# Mutating a minibinder against a Burkholderiaceae WGR domain-containing protein

Target sequence, possibly a single domain of the protein: MIAVPPIDLKQGHVARWESTTRFYELRLFRDFFGSPVALRSWGQKDGTRIRTLQTILEADHECAPLFRLVIKRMRGRPYTLCKIC

Starting binder, 71 residues: MSISEEDRKELLRLAREHAKLAGEMNMFAEVKSAEDSEDLLDTAEEYLDQYAGVDEELYRKAMKIIRKYQQ

The two are predicted to dock like this:
């Protein structure tokens, strides 16, 4: 099972899953104002119909639960984890 | 496997009601614009998860449909 890495928003995190034609990507980082941000992106790998969802989190402790939720959701989809750091 | 037309219609209905309660009708516009089954399921799940606390019953019903098409 995939474990959430220790959260380090100074460095940031990326998790990326891919199918043959589609991708899903989660980025965690700290914005200019110091807030933790989750950026989720999904769509076709060729760039067609890419959707994004940016969530500014209220506190750093919300990052790991969100990361765990995304990992759990992606286990149920026909995607393969390609990168997690 | 591709979402059945019955499930697609019901998922869109639930997503619309959920988006209305969340005050995020732009979310529903994105779900409605989905090009295929995979796009629909990914997009609907993402937005439902973002606002999961808005209405537990709508969330549960919508996720029940989505999970039928997940492994």
């Amino acid at each position: 099972m995939i474990a959430v890495p220790p959260i380090d928003l100074k460095q940031g995190h990326v998790a990326r899953w891919e199918s043959t034609t589609r991708f899903y990507e989660l980025r965690l980082f700290r914005d200019f104002f110091g807030s933790p941000v989750a950026l989720r992106s999904w769509g076709q790998k060729d760039g067609t119909r890419i959707r994004t969802l940016q969530t500014i989190l209220e506190a750093d402790h919300e990052c790991a639960p969100l990361f765990r939720l995304v990992i759990k959701r992606m286990r149920g989809r026909p995607y393969t984890l390609c990168k997690i750091c | 496997m591709s979402i059945s037309e019955e499930d697609r219609k019901e998922l869109l209905r639930l997503a619309r009601e959920h988006a209305k309660l969340a005050g995020e009708m732009n979310m529903f516009a994105e779900v409605k614009s989905a090009e295929d089954s995979e796009d629909l399921l990914d997009t609907a799940e993402e937005y439902l998860d973002q606002y999961a606390g808005v209405d537990e019953e709508l969330y549960r019903k919508a996720m029940k449909i989505i999970r039928k098409y997940q492994q």

The site on this WGR domain-containing protein is rich in arginine. Target strands supply R22, R40 and R51, along with Y24, W42, L53 and T55. A target helix adds R73 and G76, and loops add R49, R77 and Y79. The starting binder meets this surface mainly through its acidic helix 3, with further contacts from helix 2, the following loop and the C-terminus.

All structures and effects described here are predicted, and none comes from a measurement. Each round mutates the incumbent, the best design so far, and is compared with it.

## Round 1: E46D

The model suggests that E46D leaves affinity far lower than before. In helix 3, binder E46 lies against target Y24 and W42, hydrogen-bonds to Y24 and forms a salt bridge with target R40. The mutant has no reliably modelled binding mode. Aspartate keeps the charge but is one methylene shorter, so reach probably matters here. The starting design remains the incumbent.

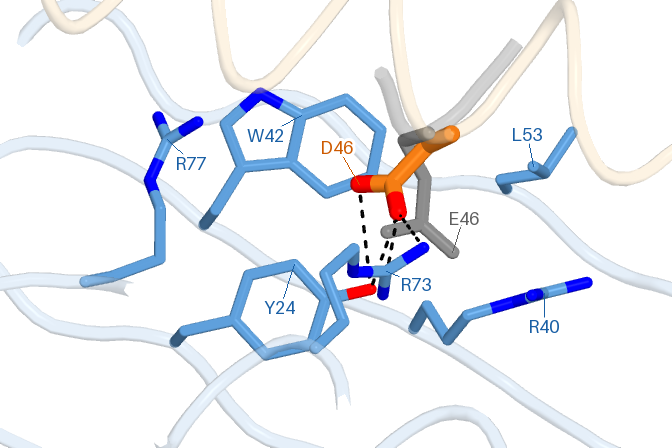
E46D beside target Y24, R40 and W42, with the old side chain gray, the new one orange and target residues blue. These views use one predicted model apiece and draw its polar contacts as dashes; the text goes by what most predictions agree on, which may be fewer bonds.

## Round 2: E45D+E46K+Q70M

Per the model, binding weakens after E45D+E46K+Q70M. Binder E45 and E46 pair with target R77 and R40, respectively, while Q70 in the binder's tail only grazes the target. The mutant cannot be placed with confidence. Shortening one acid and reversing the other's charge plausibly suits this basic surface poorly, though the effects are not separated. None is kept.

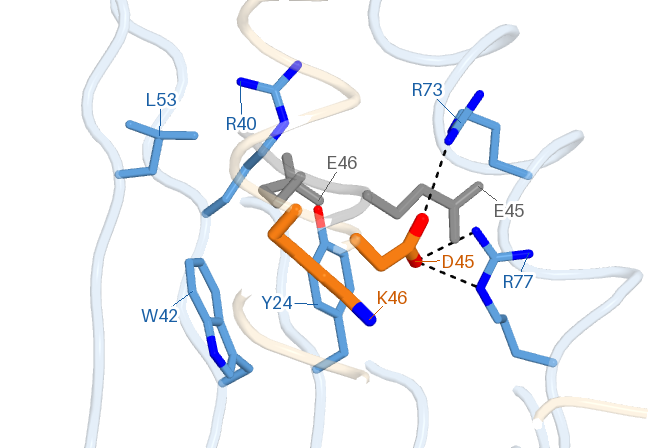
E46K and E45D near target Y24, R40, W42, R73 and R77.

## Round 3: Q70R

In the presence of Q70R, predicted binding is enhanced. Where the glutamine only brushes target G76 and R77, the arginine rests against R77. This brings like charges together, but arginines can stack their flat guanidinium groups, and the added contact may outweigh the repulsion. Q70R joins the incumbent.

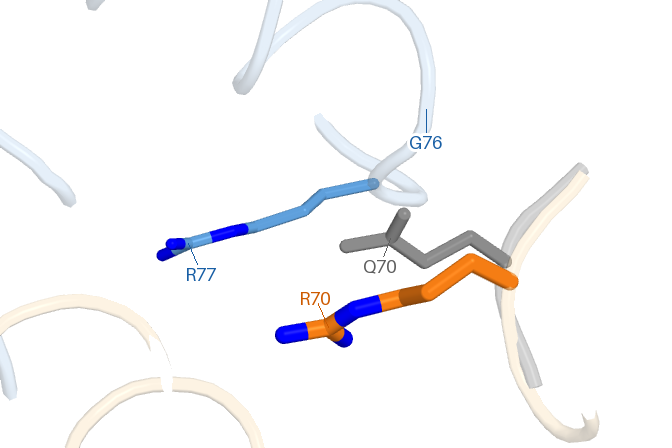
Q70R beside target G76 and R77.

## Round 4: D49R+Q50D+R70W

D49R+Q50D+R70W is predicted to make the design bind far worse. Binder position 49 trades a salt bridge to target R73 for a like-charge contact. Q50D gains a salt bridge to target R40 but gives up hydrogen bonds to target R40 and T55 and contact with L53. Binder W70 leans on target R77 and P78, while binder D42 loses its packing against R77. Disrupting the polar network of helix 3 is a likely cause, though no mutation is isolated. The incumbent stands.

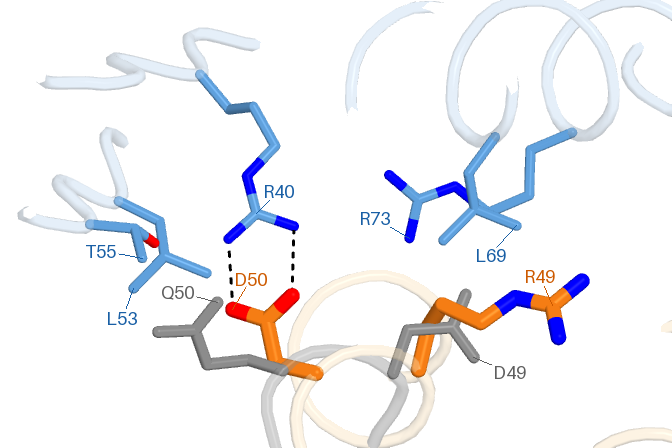
Q50D and D49R near target R40, L53, T55 and R73.

## Round 5: E24R+D55S

The model suggests that E24R+D55S lowers affinity sharply. Both positions lie in binder loops with no persistent target contact, yet the mutant has no dependable placement. The contacts do not explain this result, and both mutations are dropped.

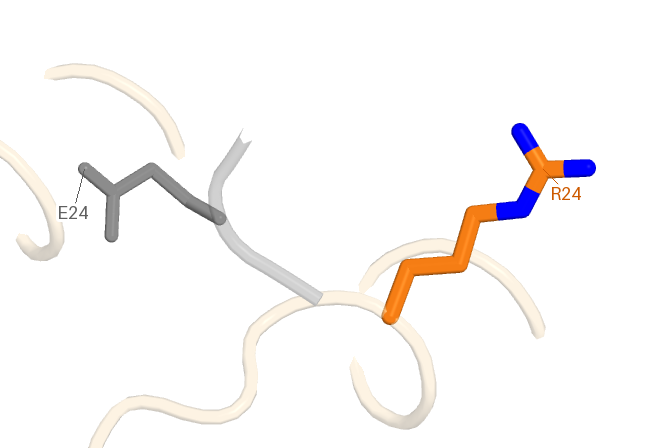
E24R, with the variant laid onto the earlier design's pose and no target residue close enough to draw.

## Round 6: E24R+K61E

Per the model, binding after E24R+K61E stays about level. Neither binder position 24 nor position 61, in helix 4, engages the target before or after. Since E24R is tolerated here, the previous loss may stem from D55S or from that particular pairing. The incumbent is unchanged.

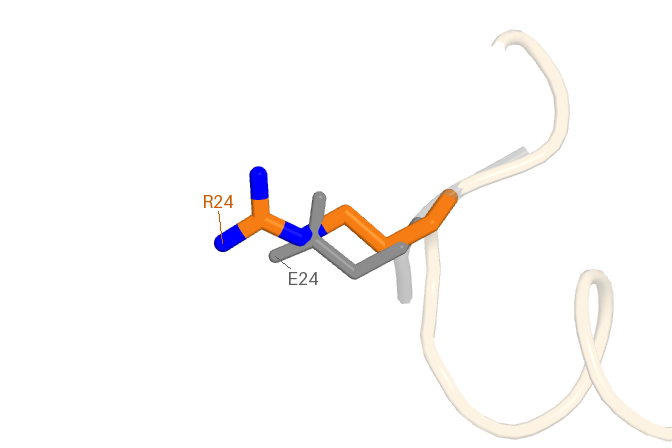
E24R, with no target residue near enough to show.

## Round 7: T43D+D49E

With T43D+D49E present, computed binding is greatly diminished. Binder T43 nestles against target W42 and R51 and hydrogen-bonds to both, while binder D49 pairs with target R73. No convincing complex emerges for the mutant. A carboxylate may be costly to bury beside the tryptophan, although the longer acid at position 49 could also contribute. Neither is retained.

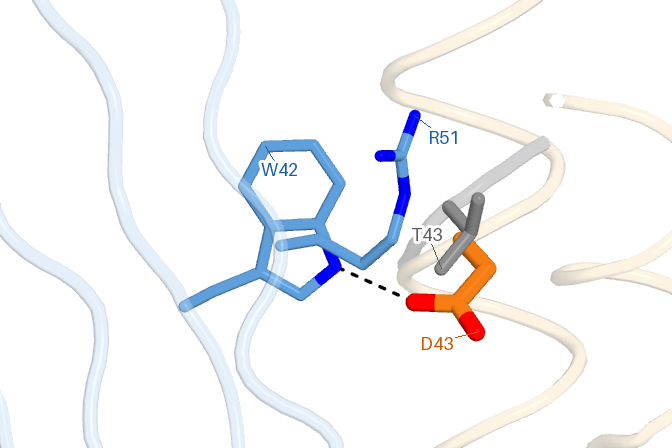
T43D beside target W42 and R51.

## Round 8: M25P+A52S+G53P

M25P+A52S+G53P is expected to make the design bind better. Position 25 in binder helix 2 and positions 52 and 53 in helix 3 make no lasting target contact in either form. Elsewhere, binder D49 gains a salt bridge to target R40. Prolines restrict the backbone and might adjust how helix 3 sits, but this is an inference about the set. All three are carried forward.

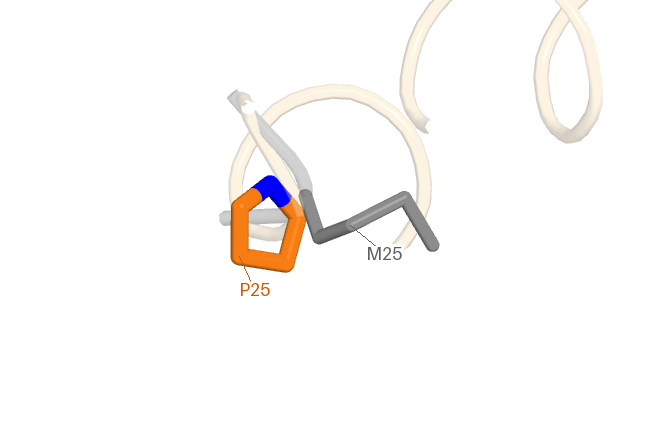
M25P, with no target residue within drawing range.

## Round 9: E30D+S33W+Q50I

The model suggests that E30D+S33W+Q50I leaves affinity much lower. In binder helix 2, D30 keeps the salt bridge to target R51 but loses the backbone hydrogen bond, and W33 merely skims R51 where serine hydrogen-bonds to it. Binder I50 still touches target L53, but its hydrocarbon side chain cannot hydrogen-bond to target R40 or T55. Binder E35 also stops resting against target R49. The lost hydrogen bonds plausibly account for the decline, and the set is discarded.

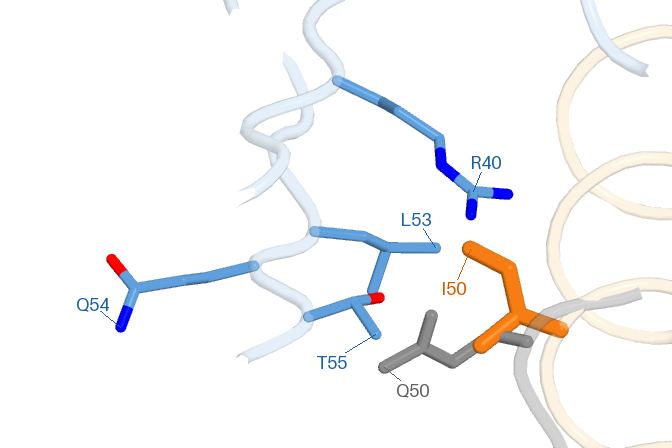
Q50I near target R40, L53, Q54 and T55.

## Round 10: A15S+K20I+E38V

Per the model, binding strengthens after A15S+K20I+E38V. Positions 15 and 20, in binder helix 1, stay off the interface. In helix 3, V38 keeps contact with target R22 and touches target Y79 instead of P78. Binder D39 now lies against R22 too, while salt bridges from binder D42 to target R22 and binder D49 to target R40 disappear. Better nonpolar packing may compensate, but indirect effects from helix 1 cannot be excluded. All three enter the incumbent.

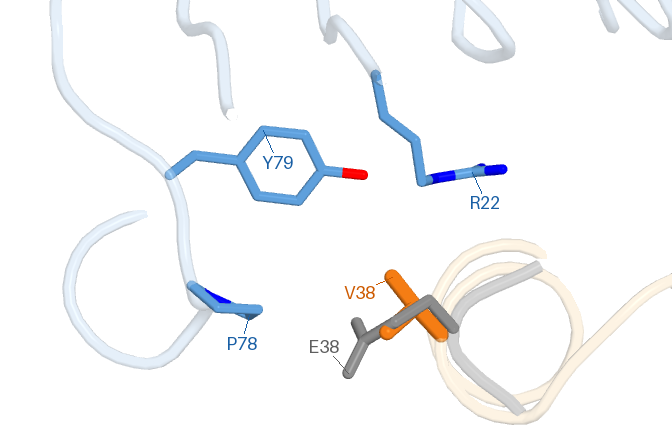
E38V beside target R22, P78 and Y79.

## Round 11: E35D+D39W+T43I

In the presence of E35D+D39W+T43I, modelled binding falls steeply. In the incumbent, loop residue E35 engages target Q44 and R49, D39 bridges target R22 and R51, and T43 hydrogen-bonds to target W42 and R51. The mutant's position on the target is uncertain. Shortening one acid, replacing another with a bulky ring and removing a hydroxyl probably dismantles this network. The incumbent holds.

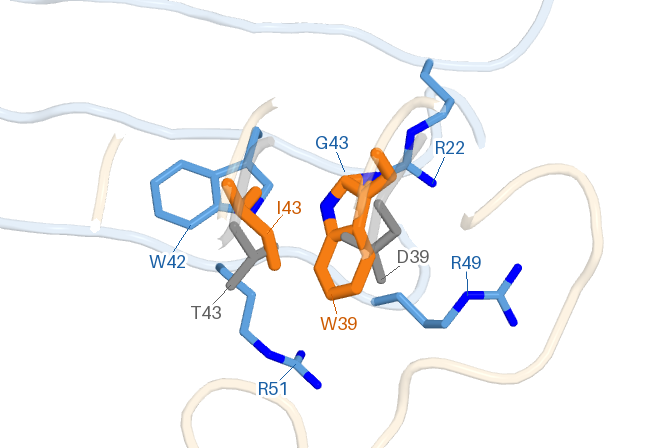
D39W and T43I near target R22, W42, R49 and R51.

## Round 12: E35P+V38T+E46Y

The prediction for E35P+V38T+E46Y is a far weaker binder. The mutations remove binder E35, which pairs with target R49, add a hydroxyl beside target R22, and replace binder E46, which now reaches target R40, R73 and R77. No trustworthy complex shows the new contacts. Tyrosine cannot replace those salt bridges, consistent with position 46 needing a long acid, though the other mutations may share the cost. None is adopted.

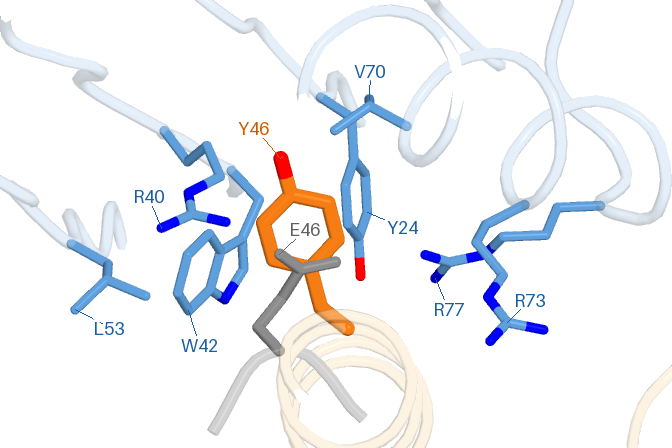
E46Y among target Y24, R40, W42, R73 and R77.

## Round 13: H18M+K61E

The model suggests that H18M+K61E raises affinity. These positions, in binder helices 1 and 4, have no stable target contact before or after. Binder D42 regains its salt bridge to target R22, while binder V38 and D39 lose packing against target Y79 and R22, respectively. These mixed shifts do not clearly explain the gain. K61E was part of a neutral pair in round 6, which hints at H18M without isolating it. Both are carried forward.

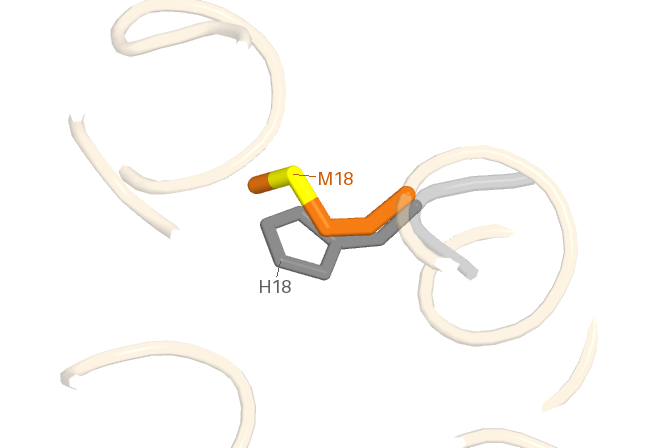
H18M, with no target residue close enough to appear.

## Round 14: Y47R

Per the model, binding declines after Y47R. In helix 3, the tyrosine covers target W42 and L53. Arginine keeps the W42 contact and hydrogen-bonds to the backbone of target T52, but leaves L53. Binder E30 and S33 also lose their polar bonds to target R51, despite new contacts from binder E30, E35 and V38. An aromatic ring seems better suited to this hydrophobic patch, and the added positive charge may disturb R51. Binder Y47 stays.

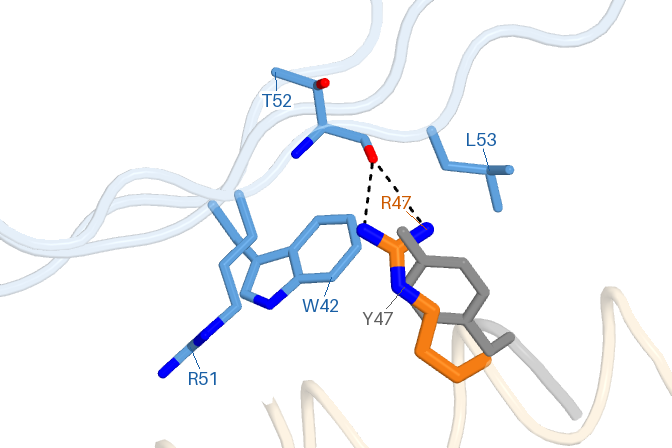
Y47R near target W42, R51, T52 and L53.

## Round 15: V38I+D42M+R70M

With V38I+D42M+R70M, predicted binding is essentially unaffected. Binder I38 still touches target R22, and binder M70 stays against target R77 without the like charge. Binder M42 exchanges salt bridges to target R22 and R77 and a hydrogen bond to Y79 for packing against target Y24, W42 and Y79. Binder D36 replaces D39 in pairing with R22, and binder E46 loses its bridges to target R73 and R77. Nonpolar gains may offset the polar losses. The incumbent remains.

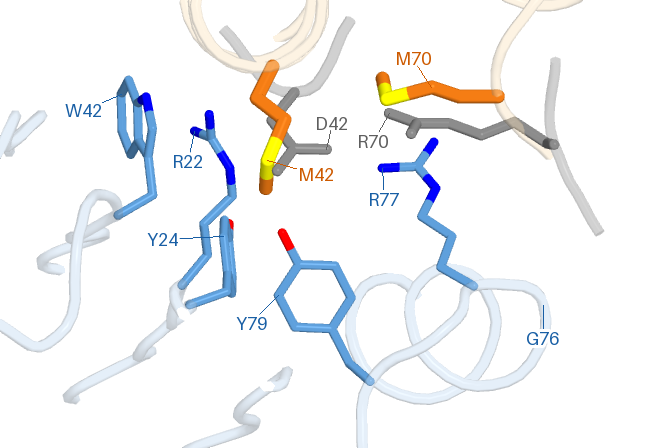
D42M and R70M near target R22, Y24, W42, R77 and Y79.

## Round 16: D42L+T43I+R70Q

D42L+T43I+R70Q is computed to make the design bind far worse. It removes binder D42's charge beside target R22 and R77, removes binder T43's hydroxyl beside target W42 and R51, and reverses Q70R. The mutant finds no well-defined binding mode. A nonpolar residue at position 42 is tolerated in round 15, so suspicion leans toward T43I and the reversion, although branched leucine may fit less well than methionine. The set is dropped.

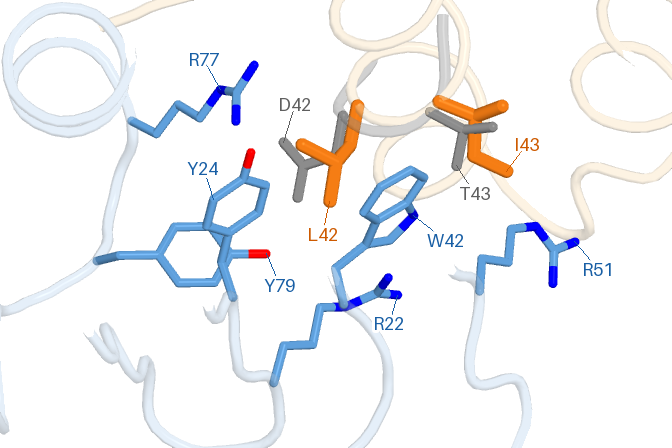
D42L and T43I near target R22, W42, R51, R77 and Y79.

## The final design

The best design is the incumbent from round 13, predicted to bind far better than the start and modelled with a confident interface. It carries A15S+H18M+K20I+M25P+E38V+A52S+G53P+K61E+Q70R.

Final sequence: MSISEEDRKELLRLSREMAILAGEPNMFAEVKSAEDSVDLLDTAEEYLDQYSPVDEELYREAMKIIRKYRQ

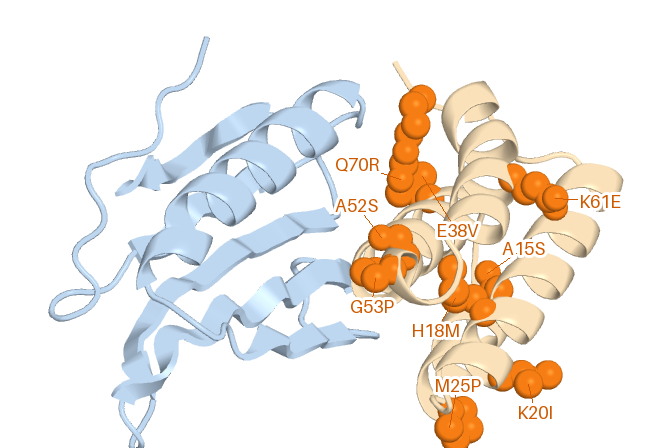
The final complex, with the target pale blue, the binder pale orange and side chains that differ from the start as orange spheres.

## What this target wants from a binder

The predictions favor an acidic helix whose side chains reach the target's arginines. Binder E46 is the clearest case, since even aspartate is a poor substitute. Binder D39, E45 and D49 extend that network, while E30, S33 and E35 hold target R51 and R49.

Around target W42 and L53, the predictions favor a small hydroxyl-bearing residue at binder position 43, an aromatic ring at 47 and a hydrogen-bonding amide at 50. Of these, only position 47 is tested alone. At binder position 70, arginine is preferred to glutamine despite neighbouring target R77. Within combined mutations, binder position 38 accepts a branched nonpolar residue and position 42 accepts methionine.

The predictions argue against shortening or replacing binder E46, adding positive charge to the contact face of helix 3, and exchanging hydrogen-bonding side chains near target R51 for bulky hydrophobic ones. Positions outside the interface also deserve attention, because they shift predicted binding in both directions.